# Mutating a minibinder against a bacterial HNH domain-containing protein

Target, a bacterial HNH domain-containing protein: MSTEYSKEQKIASNKYSGIKSRVKKKPGYDLENFWKREEFIKWYIQTEKKCFYCNSTDIEIKSFYERTTSKRKITRGKNLEIDRKEDKEYSEDNCTFICYWCNNAKSDVFFSDEFKSIGLAIGSVIKSNC

Starting binder and first reference: QEEESEETRRRKMRRARMLMARMRAIIMAGGSEEEFFEYMEELYDLDYFPDEEIEDIDENFMALLQ

Backbone model:
Amino acid sequence: MSTEYSKEQKIASNKYSGIKSRVKKKPGYDLENFWKREEFIKWYIQTEKKCFYCNSTDIEIKSFYERTTSKRKITRGKNLEIDRKEDKEYSEDNCTFICYWCNNAKSDVFFSDEFKSIGLAIGSVIKSNC
Amino acid sequence: QEEESEETRRRKMRRARMLMARMRAIIMAGGSEEEFFEYMEELYDLDYFPDEEIEDIDENFMALLQ
């Protein structure tokens, strides 16, 4: 780990630790199919911070979070999350930023491609009150 | 899903408090950032705090770490 990390690189390094911790708890955990810390940090830095499906930015998500009355906001929804598009490896090809509302609606029910149009509808609601 | 014993929960609590105290000490004294991130990673791995709570703890430390 470099002591020369920028502020955003430090944030990314901690996010990696959190994701790795959650994955290690899953049945069938396999580190060989999990990206390395430096790969994640590079991806995090260069990737636009908005939901892959609804296109809401971090600012729009926080604005929606503040005004929603959902009981789920007690536990989630404040920040963009990072999750897999499909049930495959954790890699730059298969991971993306996703807001909680899209992540919860997609669940394990929809393939990534088919969820795109649903995500856009969610995004129109999130953005219409900004 | 394995049920945690009360003894395991108490051990995790003591470890979590110690990790957080060490991280706070690094912030106040200007210590090793490498040690700070190792402690933070161990705090995640300890699995004592719910995800939403540990993410708030992370944000708070990062806001202080400058």
């Amino acid at each position: 780990m470099s002591t020369e990390y920028s502020k955003e690189q430090k944030i990314a390094s901690n996010k990696y630790s959190g994701i790795k911790s959650r994955v290690k708890k899953k049945p069938g955990y396999d580190l060989e199919n999990f990206w390395k810390r430096e790969e994640f940090i590079k991806w995090y830095i260069q990737t636009e911070k908005k939901c892959f499906y609804c296109n809401s930015t971090d600012i729009e998500i926080k604005s929606f979070y503040e005004r929603t009355t959902s009981k789920r906001k007690i536990t989630r929804g404040k920040n963009l999350e990072i999750d897999r598009k499909e049930d495959k490896e954790y890699s730059e090809d298969n991971c993306t930023f996703i807001c909680y509302w899209c992540n919860n609606a997609k669940s394990d029910v929809f393939f990534s491609d088919e969820f795109k149009s649903i995500g856009l509808a969610i995004g129109s609601v999130i953005k219409s009150n900004c | 899903q394995e049920e945690e014993s009360e003894e395991t929960r108490r051990r995790k609590m003591r470890r979590a408090r110690m990790l957080m105290a060490r991280m706070r000490a690094i912030i106040m004294a200007g210590g090793s950032e490498e040690e700070f991130f190792e402690y933070m990673e161990e705090l995640y791995d300890l699995d004592y705090f719910p995800d939403e709570e540990i993410e708030d703890i992370d944000e708070n430390f990062m806001a202080l770490l400058q």

All structures here are models, and every effect on binding is a computed estimate that no experiment has checked.

## Helix 3 and the edges of the interface

What does I27→V/E55→Q do? Binder I27, in helix 1, has no lasting target contact, while E55, in helix 3, forms a salt bridge with target R22.

Prediction: The mutant ranks far lower, and the binder cannot be placed reliably on the target. Glutamine lacks the charge for a salt bridge, but this pair alone cannot show which mutation is responsible.

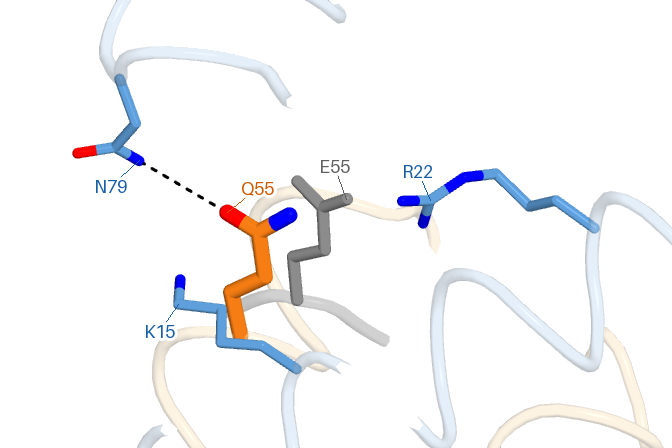
E55→Q with target K15, R22 and N79, showing the old side chain in gray, the new one in orange and target residues in blue. Throughout, dashed lines are the polar contacts of just the one model drawn; the text counts only contacts that most of the models share.

How does N60→S fare, at a helix 3 position with no steady partner on the target?

Prediction: It ranks level with the reference and is not kept. S60 also stays out of the interface, although binder D45 gains a hydrogen bond to target S21.

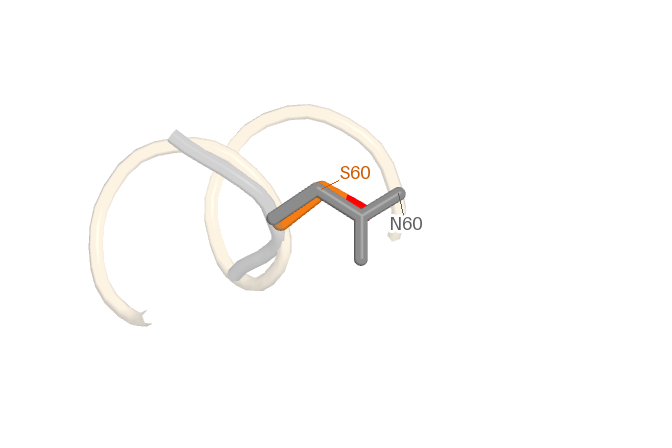
N60→S, with no target residue near enough to draw.

What about E33→M/E59→S? Binder E33, in helix 2, pairs with target K10, while E59, in helix 3, pairs with target K78 and hydrogen-bonds to N79.

Prediction: Modeled binding is essentially unchanged, so the reference stays. M33 lies against target Y5 and K10, and S59 disengages. Helix 2 gains contacts while helix 3 loses those to target R22, so the changes may offset each other.

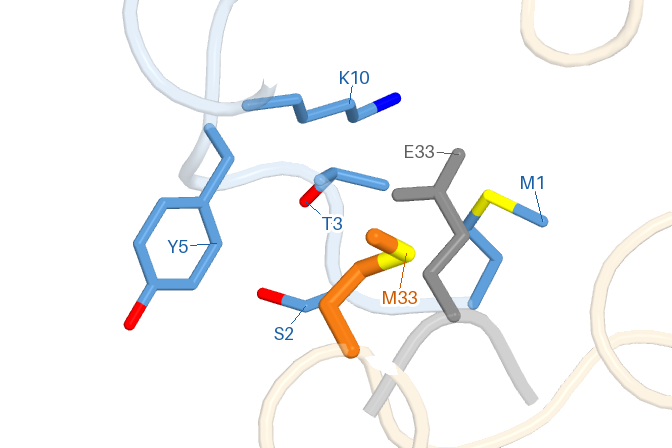
E33→M with target M1, S2, T3, Y5 and K10.

## Helix 1

What follows from M18→E, which puts a charge where helix 1 has no regular contact with the target?

Prediction: This mutation is predicted to strengthen binding, and the mutant becomes the reference. E18 has no steady target contact either. Binder D45 gains a hydrogen bond to target S21, and binder E59 lets go of target K78 and N79. These contacts do not explain the gain.

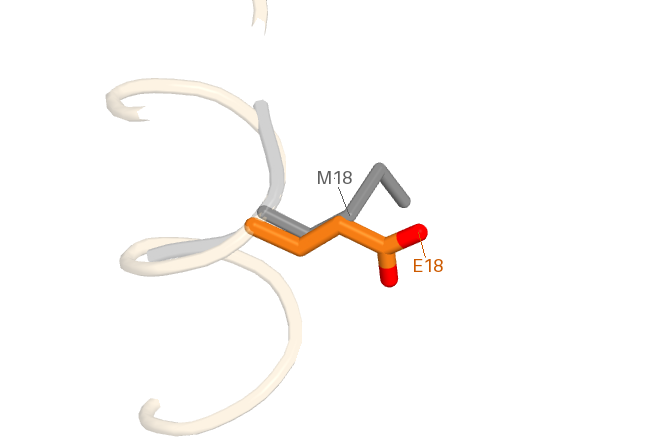
M18→E, with no target residue within drawing range.

## Around target K10 and N14

What happens when E33→D shortens the binder side chain that forms a salt bridge with target K10?

Prediction: The mutant is far inferior by the score, and no trustworthy pose emerges. Aspartate keeps the charge, so its shorter reach may be the difficulty in this particular binder.

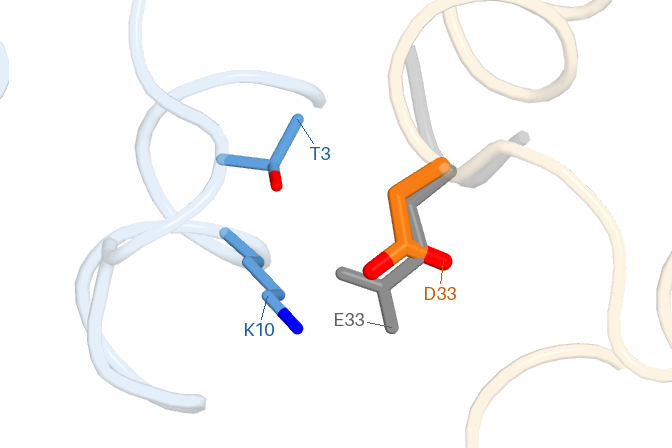
E33→D laid onto the earlier design's pose, with target T3 and K10.

And E33→D/D58→F? Besides shortening the partner of target K10, this replaces binder D58 in helix 3, which rests against target N14 and hydrogen-bonds to it.

Prediction: The pair ranks far higher and becomes the reference, with E18 retained. The pose shifts, and F58 packs against target K10, I11 and N14. D33 pairs with target K10, contacts T3 and Y5, and hydrogen-bonds to the Y5 backbone. Binder F37 adds contacts with target Y5 and S13, while helix 3 loses those with target T75 and K78.

Only D58→F separates this mutant from the previous one. Its ring probably suits the nonpolar surface of target I11 and the hydrocarbon stem of K10, and the shifted pose may accommodate the shorter D33.

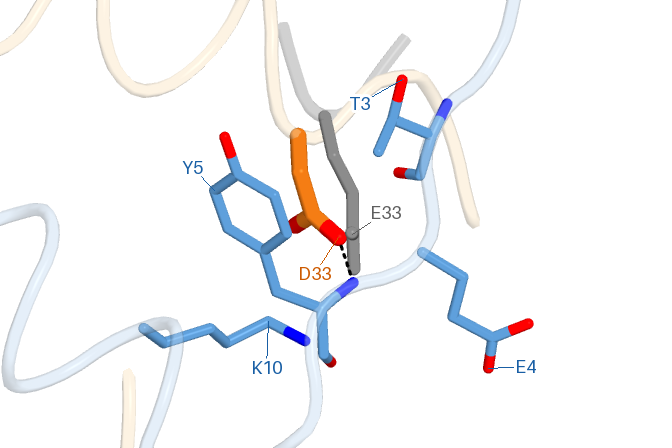
E33→D with target T3, E4, Y5 and K10, the old binder laid onto the new pose.

How does E34→Q/L65→N compare? Binder E34, in helix 2, lacks a stable target contact, and L65, at the end of helix 3, leans on target K10.

Prediction: The ranking hardly moves, and neither mutation is kept. Q34 makes a backbone hydrogen bond with target E4, while N65 leaves target K10 and binder D33 loses its salt bridge there. The leucine seems peripheral.

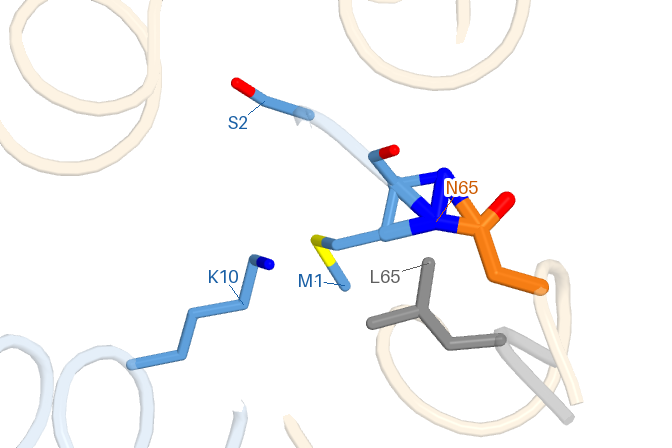
L65→N with target M1, S2 and K10.

What if L65→G removes that leucine's side chain from beside target K10 altogether?

Prediction: Expected binding stays about the same, and the reference stands. G65 only grazes target M1, which supports the idea that the leucine contributes little.

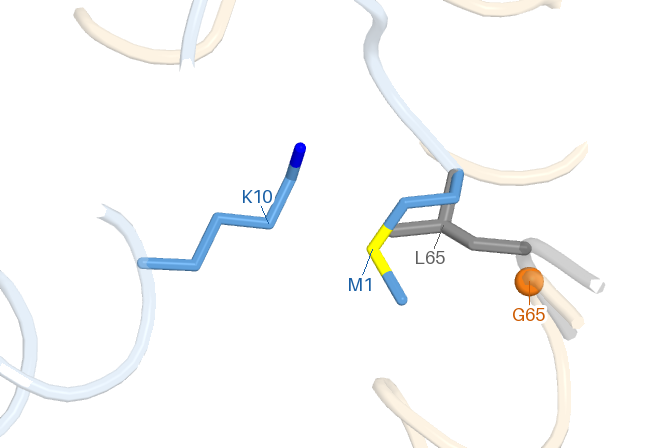
L65→G with target M1 and K10.

What comes of M40→Y/F58→S? Binder M40, in helix 2, brushes target N14 and S17, while F58 covers target K10, I11 and N14.

Prediction: Together they are predicted to weaken binding. Y40 sits more fully against target N14 and S17, and S58 hydrogen-bonds to N14 but leaves K10 and I11. Losing the phenylalanine's nonpolar packing is a likely cause, though Y40 could share the blame.

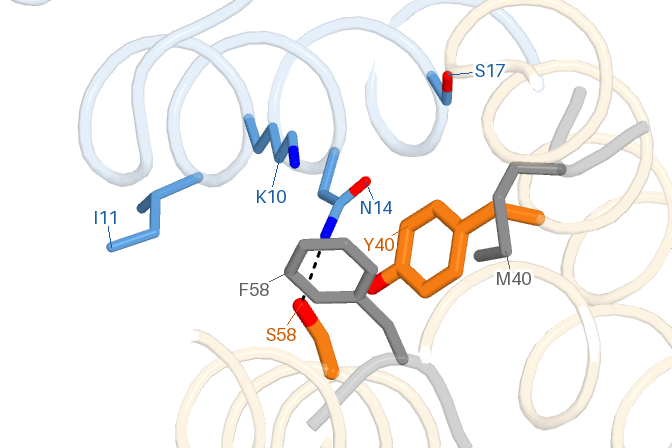
F58→S and M40→Y with target K10, I11, N14 and S17.

## The flanks near target K15 and M1

What does E55→Q do alone, now that binder E55 only skims target N14 and K15?

Prediction: It roughly ties with the reference and is set aside. Q55 has no persistent target contact, so charge here appears to matter little in this pose.

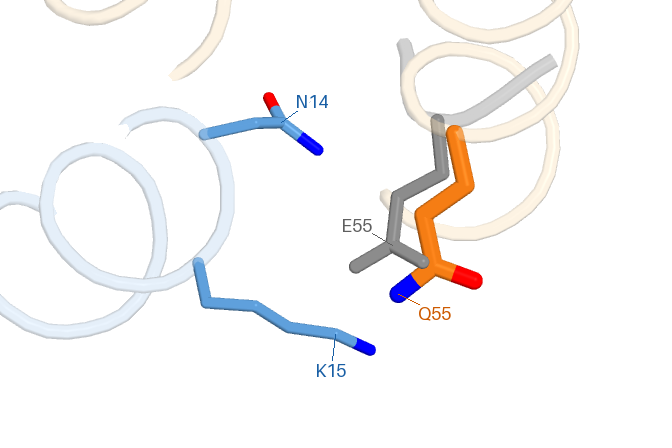
E55→Q with target N14 and K15.

And I27→V alone, at a helix 1 position that still has no steady target partner?

Prediction: The mutant is comparable by the score and is not adopted. V27 touches target M1. Each half of the first mutant is thus tolerated here, so that early drop may reflect the combination or the different reference.

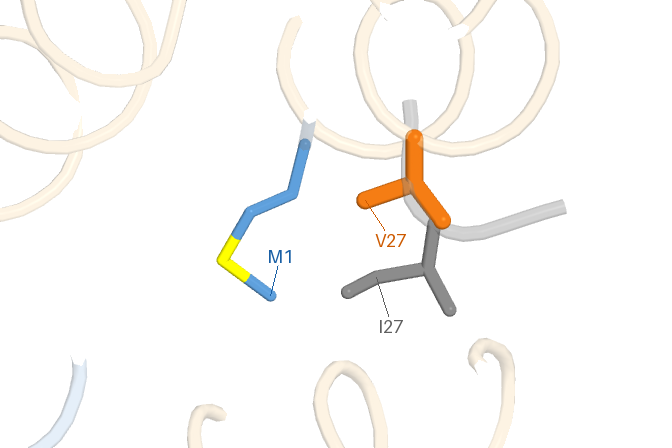
I27→V with target M1.

## Helix 2 and its neighboring loops

Where does E41→D/F58→Y rank? Binder E41 lies against target S17 and K20 and forms salt bridges with K20, K24 and R37. Binder F58 rests on target K10, I11 and N14.

Prediction: It ranks lower. D41 hydrogen-bonds to target S17 and keeps R37, but loses both lysines. Y58 still contacts target N14 and hydrogen-bonds to the backbone of K10 and I11, while binder M62 loses target K7. Aspartate may be too short to span the basic cluster, or the added hydroxyl may disturb nonpolar packing. The two effects cannot be separated here.

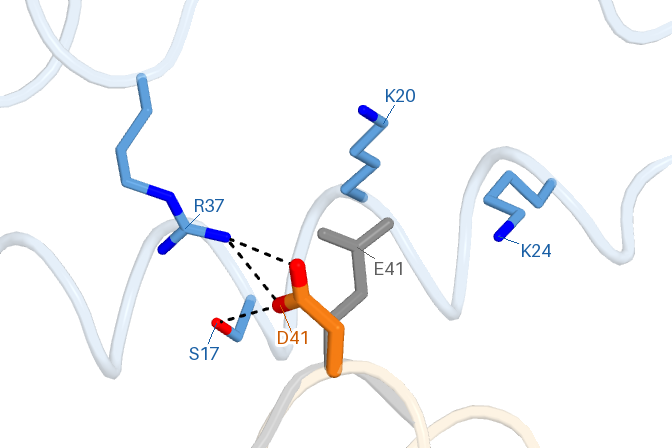
E41→D with target S17, K20, K24 and R37.

What is the effect of S32→L/D47→E in the binder's loops? S32 makes glancing contact with target T3, and D47 forms a salt bridge with target K25.

Prediction: By the score, this mutant is inferior. E47 preserves the salt bridge. L32 settles against target K10, while binder D33 loses its contacts with target T3 and Y5, including the backbone hydrogen bond. The bulkier leucine may displace its neighbor, though neither mutation is tested alone.

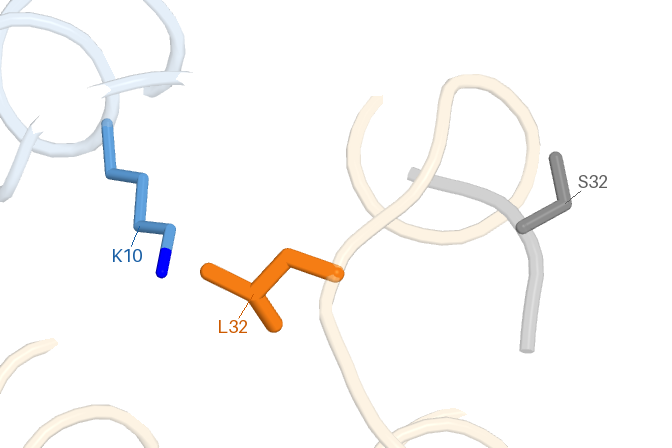
S32→L with target K10, the old binder laid onto the new pose.

What happens with F37→N, which replaces a helix 2 ring lying against target Y5, K10, S13 and N14?

Prediction: Little changes in computed binding, and F37 stays. N37 hydrogen-bonds to target S13 and contacts R37, which may compensate for the lost ring.

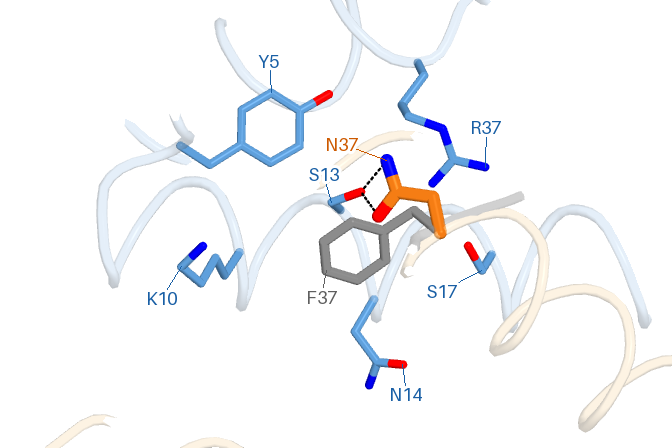
F37→N with target Y5, K10, S13, N14, S17 and R37.

How about D45→Y? Binder D45, in helix 2, hydrogen-bonds to target S21 and pairs with K24.

Prediction: The mutant ranks alongside the reference without replacing it. Y45 spreads over target S21, K24 and K25, so packing along the lysine stems plausibly substitutes for the polar contacts.

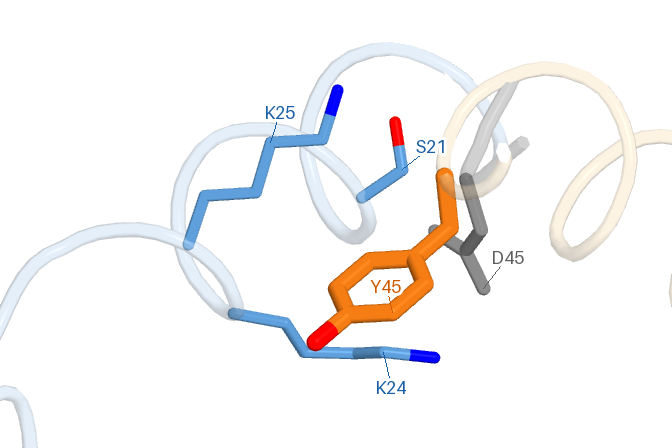
D45→Y with target S21, K24 and K25.

What does D47→Y do in place of the binder's loop aspartate, which pairs with target K25?

Prediction: No appreciable change in binding is expected, and D47 stays. Y47 makes a backbone hydrogen bond with target K25, suggesting that the salt bridge is dispensable. Elsewhere, binder D33 loses its bridge to target K10 and comes near the like-charged target E4.

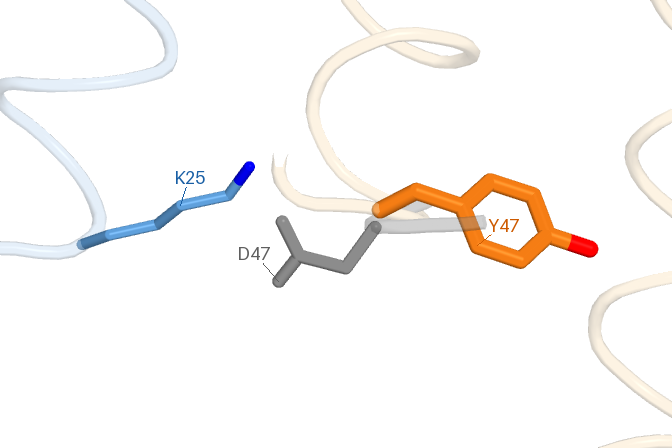
D47→Y with target K25.

## The whole interface

The best design carries M18→E/E33→D/D58→F. It ranks far higher than the starting binder, and its interface is modeled with confidence.

Final binder: QEEESEETRRRKMRRARELMARMRAIIMAGGSDEEFFEYMEELYDLDYFPDEEIEDIFENFMALLQ

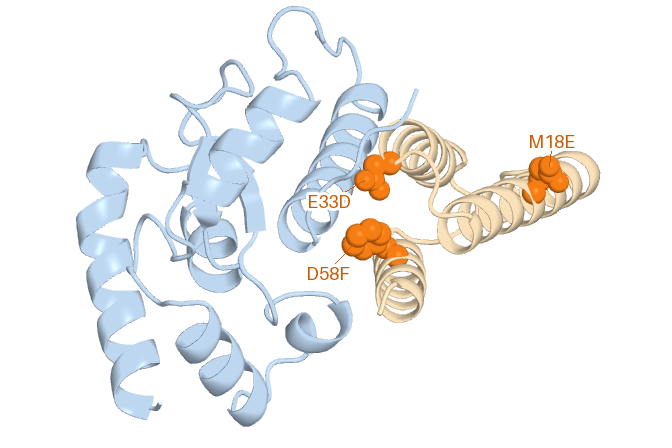
The final complex, with the target in pale blue, the binder in pale orange and the side chains that differ from the start as orange spheres.

The predictions most clearly favor phenylalanine at binder position 58, against target K10, I11 and N14, with binder M62 alongside on target K7 and K10. Binder D33 holds target T3, Y5 and K10, but is favored only in company with F58. Glutamate is also favored at binder position 18, for reasons the contacts do not reveal.

Along helix 2, the preferred design has a long acidic side chain at position 41, reaching target K20, K24 and R37. Binder Y44, never mutated, lies over target S17, G18 and S21. Binder D45, D47 and D51 meet target K24, K25 and R22, respectively. There is room for variation, since binder positions 45 and 47 each accept tyrosine, 37 accepts asparagine, and 65 needs no side chain.

The predictions argue against E33→D without F58, and against I27→V/E55→Q in the starting binder. They also discourage serine or tyrosine at binder position 58, a shorter acid at 41 and a bulky residue at 32, although each of those warnings rests on a double mutant.